Nanobody substitutions against a CHY-type domain-containing protein

A tyrosine on a short stretch of helix was the only aromatic residue at this site on the target, a CHY-type domain-containing protein. The surrounding helices and loops mixed small hydrophobic side chains with polar and charged ones. The binder was a nanobody of 118 residues. All structures and outcomes here are model predictions, and experiments might show something different.

Target sequence: MDTAGPAVKGLDVTALTQCAHWHSPRDIIAIRHKCCGEYYACISCHEALAGHAPLTWPRAERETKAVLCGKCRHELTIEEYLSCVSVCPGCQAEFNPGCSNHYHLYFEM

Starting nanobody: QVKLEESGGGLVQAGGSLRLSCAASGRTSDILSVGWFRQTPGKERELVAAILIISDFAHYADSVKGRFTISRDNAKSTVYLQMNSLKPEDTAVYYCAAKGLNGSFVYWGPGTQVTVSS

This is the structural model for those sequences.
């Protein structure tokens, strides 16, 4: 099953959850947004398609499954994702470490 | 920049224990998480254990769960990996890695060899 798990919204989304904005081999993370509960490939995809302002996940909700690894399609909790040193704990795929510059757009830090 | 140095590797008999240390120096206030990775020849590097610095939340690979414990010493900027009940398949070079909040890169230590004899 090449796209098992939740649907991912975005522009030109690949099976690995890359998008028109971020399409390197390590751009394989989708985020479920607090405001709508939907997975988007990146914040710019959400801005382009969602039609509402984003909300961040509060610190108290870090046990929530809100991160999808595009390679293995397992969902990670926010705290698993923040701790993982840019590697999927389920399949060992490498994530783009530069995503840490955008954590504050998704998660209260 | 952050510099990481591992210590505590060596040769140990199966069933034994080792404690690895990862000392961080430099701009350590920016570190979000620290992890231990291991690599055997001919295989890809694998994440073994990781800790989130702001909460001490720890995560483990299934292969080491219940045997390895990651922890840290807040005063010393040091992260530990306690490895108990070691098996020959735990033989590898162990690397400490750190990820910063504002960094585009993961910082890596030079690695320390762990060899578990049967």

Residues are numbered sequentially along each chain, without an antibody numbering scheme. Each design was built on and compared with the current lead, the best design so far, beginning with the starting nanobody.

Design 1. F57L changed the binder's Phe57, in CDR2, which lay against the target's helical residues Glu79, Glu80 and Ser83. Predicted affinity fell sharply, and the model could not place the nanobody with confidence. Leucine is hydrophobic too, but probably could not cover this stretch of helix as a broad, flat ring did.

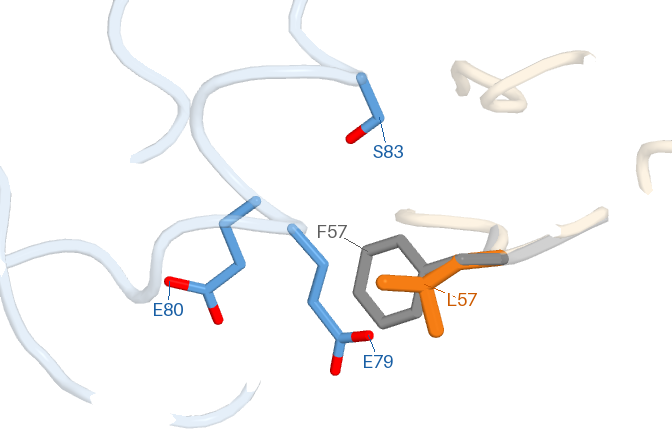
F57L on the lead's pose near target Glu79, Glu80 and Ser83, with the old side chain gray, the new one orange and target residues blue. The close-ups each come from a single predicted structure, whose polar contacts are dashed; only those that persist from model to model count as bonds in the text.

Design 2. G35S+F57W+S104G altered all three CDRs. Gly35 had grazed the target's Val85, Phe57 had rested on the helix, and Ser104 had lightly touched the target's Pro97, Gly98 and Asn101. The combination was predicted to bind far more weakly. No reliable pose emerged, and this design alone could not show which substitution was responsible.

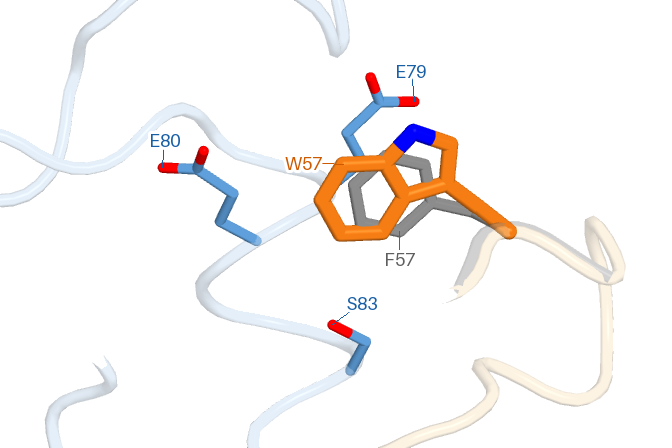
F57W on the lead's pose, beside target Glu79, Glu80 and Ser83.

Design 3. L32V shortened Leu32 in CDR1, which packed against the site's tyrosine, Tyr103. By the model, the nanobody became much less likely to bind, and its position was uncertain. Valine branches closer to the backbone and may have been too short to reach the ring.

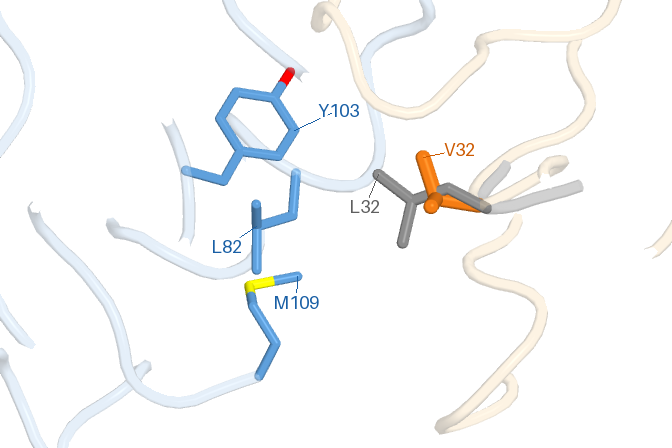
L32V on the lead's pose, with target Leu82, Tyr103 and Met109.

Design 4. S104A removed the hydroxyl from Ser104 in CDR3, at the fringe of the target's Pro97, Gly98 and Asn101. The result was a large predicted loss, with no dependable pose. Such faint contacts did not explain so large an effect.

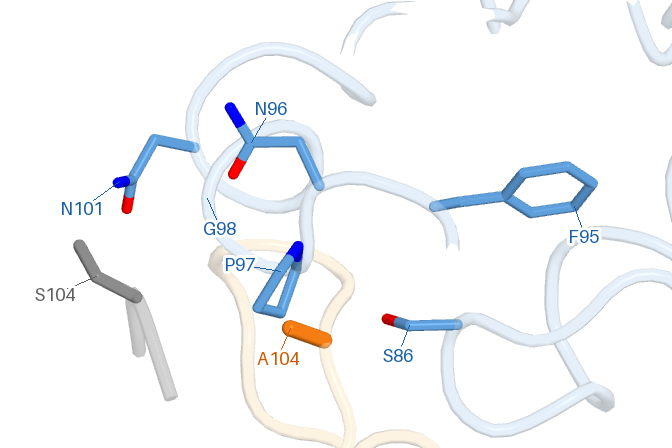
S104A on the lead's pose, among target Ser86, Phe95, Asn96, Pro97, Gly98 and Asn101.

Design 5. K99H replaced Lys99 in CDR3, which packed against the target's Val85 and Pro97 and hydrogen-bonded to its Ser86 and Tyr103. Predicted affinity rose greatly, and this became the current lead. His99 kept the packing but exchanged both hydrogen bonds for one to the backbone of Pro97, while the binder's Leu47 lost contact with the target's Cys84. A compact ring may have suited this partly hydrophobic spot better than a flexible, charged chain.

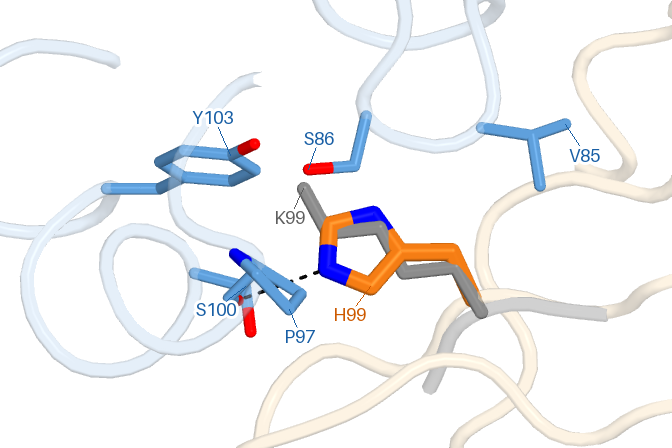
K99H with target Val85, Ser86, Pro97, Ser100 and Tyr103.

Design 6. D56G removed the side chain of Asp56, a CDR2 residue with no lasting target contact. This was predicted to impair binding severely, and the model settled on no clear pose. Interface contacts offered no explanation, though a flexible glycine might have loosened the loop beside the binder's Phe57.

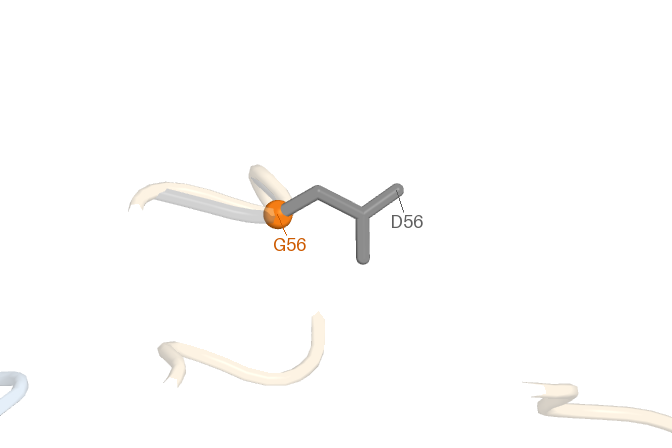
D56G on the lead's pose, with no target residue near enough to draw.

Design 7. L52I moved the side-chain branch of Leu52 in CDR2, which sat against the target's Leu82 and Ser83. Predicted affinity dropped steeply, and the placement became unreliable. Since the two isomers have similar size and hydrophobicity, leucine's shape was probably what mattered.

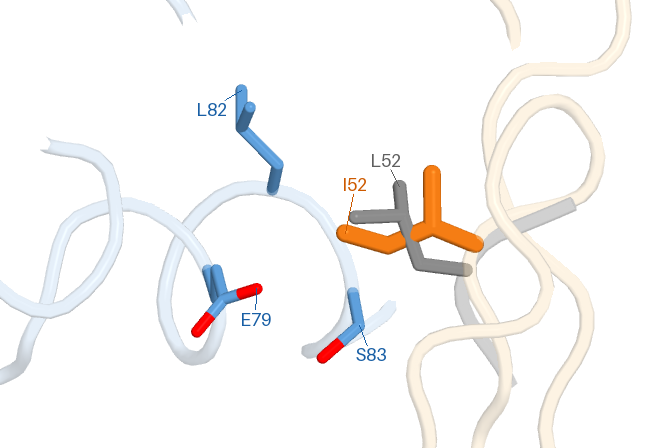
L52I near target Glu79, Leu82 and Ser83.

Design 8. N102H exchanged Asn102 in CDR3, which only brushed the target's Ser100 and Asn101. Predicted binding was essentially unchanged, and the lead stood. Histidine made the same light contacts, suggesting that this edge position had room to spare.

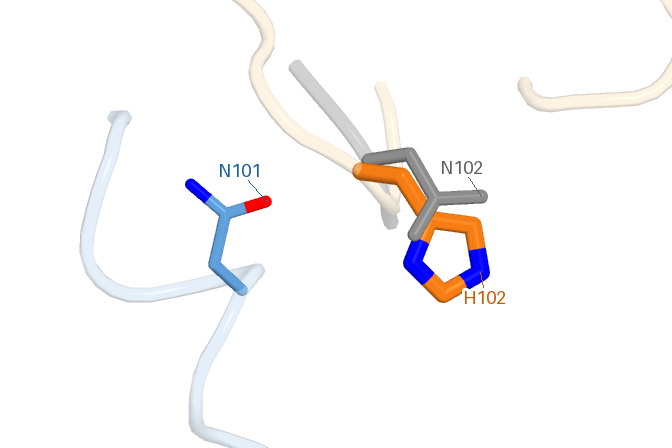
N102H beside target Asn101.

Design 9. F105L replaced Phe105 in CDR3, which had marginal contact with the target's Pro97. The design was predicted to bind more weakly and was set aside. Leu105 had no consistent contact with the target. Losing the touch on Pro97 may have contributed, although it was faint to begin with.

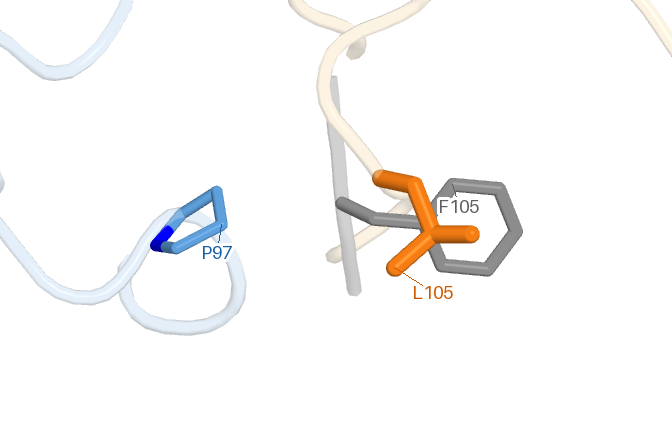
F105L beside target Pro97.

Design 10. S104D put a negative charge in place of Ser104, next to the target's Pro97, Gly98 and Asn101. The model rated binding much less likely. Yet Asp104 formed a hydrogen bond to Asn101, and the binder's His99 gained one to the target's Ser86. The contacts did not account for the result, though the cost of taking a carboxylate out of water may have outweighed the new bonds.

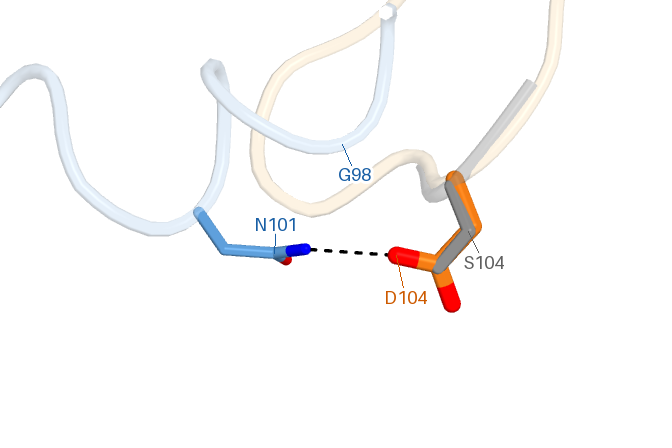
S104D with target Gly98 and Asn101.

Design 11. F57D swapped the binder's ring over the target's Glu79, Glu80 and Ser83 for a short acidic side chain. A large predicted loss followed, without a trustworthy pose. Aspartate offered little surface for packing and was probably repelled by the two glutamates.

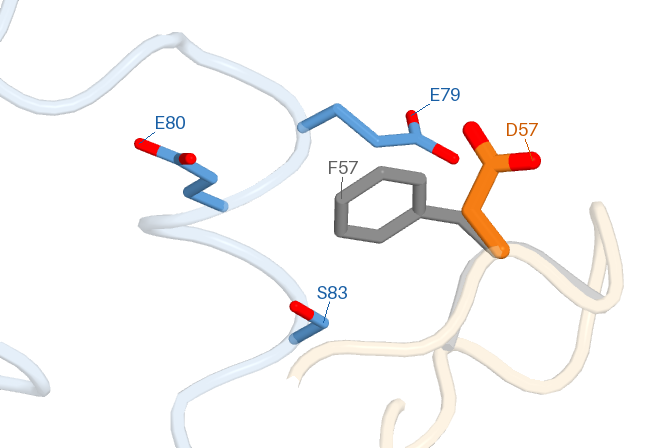
F57D near target Glu79, Glu80 and Ser83.

Design 12. I54E replaced Ile54 in CDR2, which just reached the target's Arg62. The substitution was predicted to improve binding, and the design became the current lead. Glu54 formed salt bridges with both Arg59 and Arg62 on a target loop. The likely benefit was charge pairing, which isoleucine could not provide.

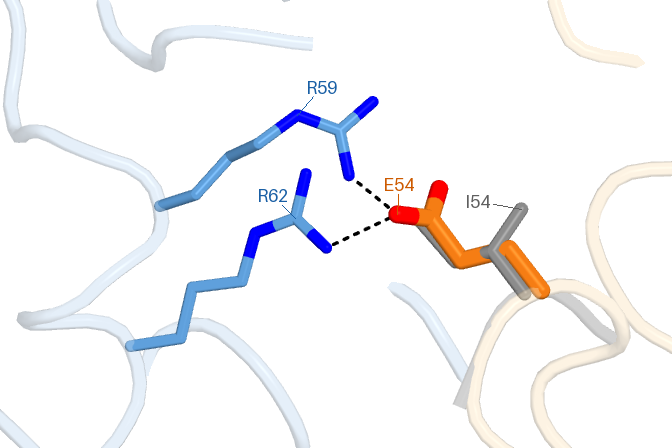
I54E with target Arg59 and Arg62.

Design 13. N102L+S104A+F105E changed three CDR3 residues with light target contacts: Asn102 to Ser100 and Asn101, Ser104 to Pro97, Gly98 and Asn101, and Phe105 to Pro97. Predicted affinity rose, and all three were carried into the new lead. Ala104 packed against Gly98 and made a backbone-to-backbone hydrogen bond with it, while Leu102 and Glu105 only skimmed Asn101 and Pro97, respectively. The binder's Leu101 gained packing on the target's Met109, and its Leu32 lost packing on the target's Leu82. The loop may have settled differently, but no single substitution could take the credit. S104A alone had caused a large predicted loss in the starting nanobody, so its effect apparently depended on context.

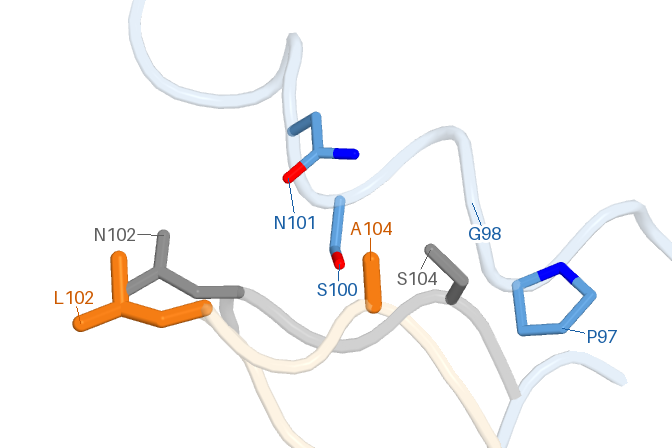
S104A and N102L with target Pro97, Gly98, Ser100 and Asn101.

Design 14. F57W, now by itself, enlarged the binder's ring over the target's Glu79, Glu80 and Ser83. Predicted affinity held about level, so the lead kept phenylalanine. Trp57 preserved all three packing contacts and added a hydrogen bond to Glu79. Either aromatic ring seemed adequate. This cast suspicion on the other substitutions in design 2, although that design had a different parent.

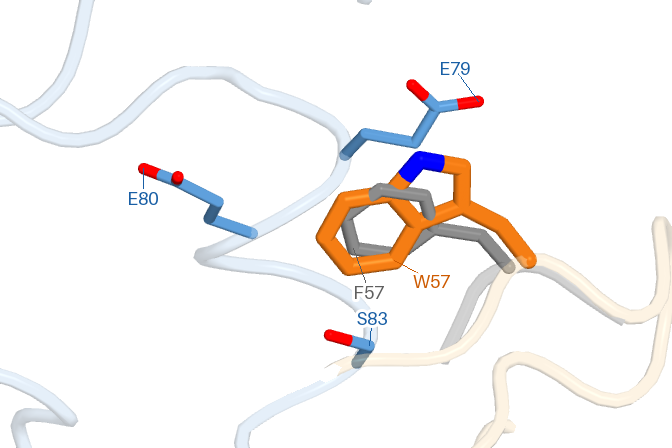
F57W against target Glu79, Glu80 and Ser83.

Design 15. S33G+E54A+L101R changed one residue in each CDR. Ser33 had packed against the target's Ser83 and hydrogen-bonded to its Leu82 backbone, and Glu54 had paired with the two arginines. Leu101 had packed against the target's Met109 and made a backbone hydrogen bond to its Ser100. The design was predicted to bind much more weakly. Gly33 and Arg101 kept only glancing contacts, and Ala54 had no stable ones. Elsewhere, the binder's Leu32, Leu52 and His99 gained contacts, while its Phe57 and Ala104 lost some. Weakening three anchors probably outweighed the gains, but their shares could not be separated.

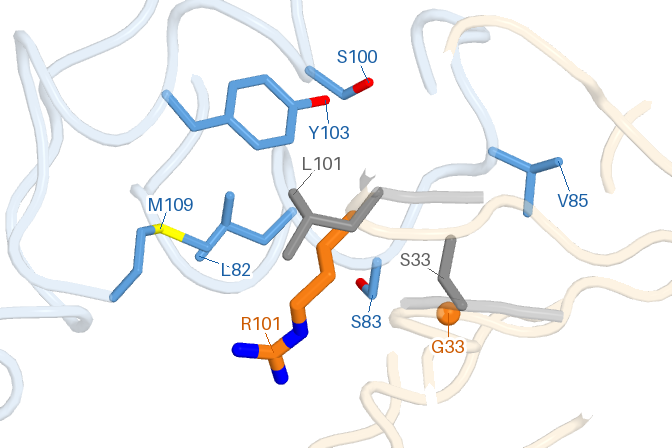
L101R and S33G with target Leu82, Ser83, Val85, Ser100, Tyr103 and Met109.

Design 16. G103S added a small side chain at the binder's Gly103, which had no persistent target contact in the current lead. The model predicted little difference in binding, and glycine was retained. Ser103 also stayed clear of the target, which likely explained the tolerance.

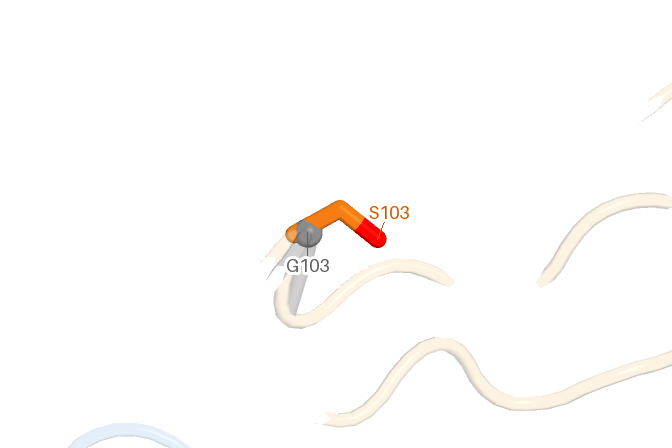
G103S, with no target residue close enough to show.

Design 17. L32A+E54I+G100F replaced the binder's Leu32, which lay against the target's Tyr103, its Glu54, which paired with the arginines, and its Gly100, which grazed the target's Ser100. Predicted affinity fell heavily, and no convincing pose was found. Shortening Leu32 and giving up the salt bridges were both plausible causes, in keeping with designs 3 and 12. The bulk of Phe100 might also have interfered, but it was never tested alone.

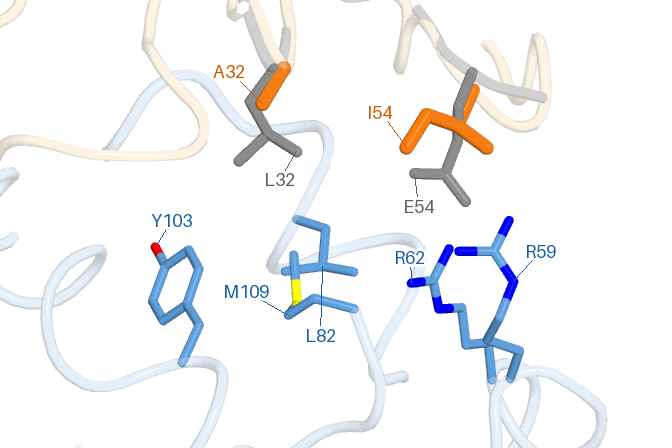
E54I and L32A on the lead's pose, with target Arg59, Arg62, Leu82, Tyr103 and Met109.

Design 18. S55T added a methyl group to Ser55 in CDR2, which made no regular contact with the target. There was no clear predicted gain or loss, and the lead remained. Thr55 brushed the target's Arg62, apparently too lightly to matter.

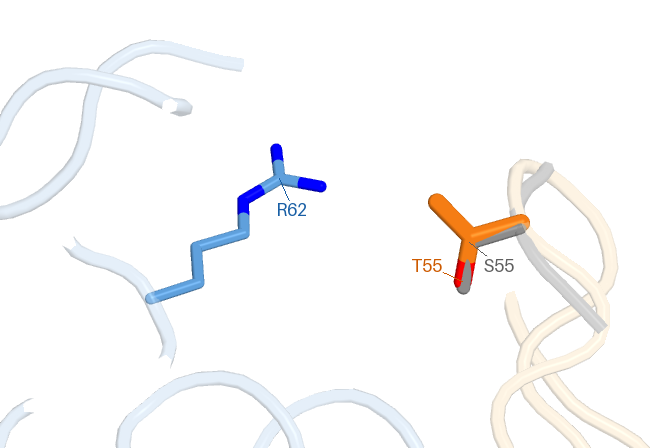
S55T beside target Arg62.

The best overall was design 13, which carried I54E+K99H+N102L+S104A+F105E. It had a confidently modelled interface and was predicted to bind far more tightly than the starting nanobody.

Final nanobody: QVKLEESGGGLVQAGGSLRLSCAASGRTSDILSVGWFRQTPGKERELVAAILIESDFAHYADSVKGRFTISRDNAKSTVYLQMNSLKPEDTAVYYCAAHGLLGAEVYWGPGTQVTVSS

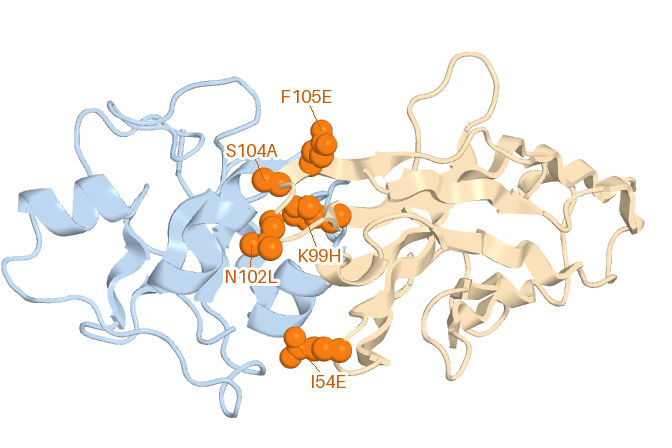
The final complex, with the target pale blue, the binder pale orange and side chains that differ from the start as orange spheres.

Against this target, the predictions favored an aromatic ring at binder position 57 over the Glu79, Glu80 and Ser83 helix, leucine at 52 against Leu82 and Ser83, and leucine at 32 against Tyr103. They also favored glutamate at 54, facing Arg59 and Arg62, and histidine at 99, against Val85 and Pro97.

The preferred CDR3 laid Leu101 against the target's Ser100 and Met109, and Ala104 against its Gly98, with alanine favored only alongside Leu102 and Glu105. The binder's Ser33 bonded to the target's Leu82 backbone but was never varied alone. Its Phe37, Glu46, Leu47, His59 and Val106 covered the target's surface from Val85 to Pro97 and went untested.

The model tolerated modest changes at binder positions 55, 102 and 103. It disfavored leucine or aspartate at 57, valine at 32, isoleucine at 52, glycine at 56, aspartate at 104 and a lone leucine substitution at 105. Added hydrogen bonds did not reliably raise predicted affinity, and side-chain shape and matching charge appeared to be better guides.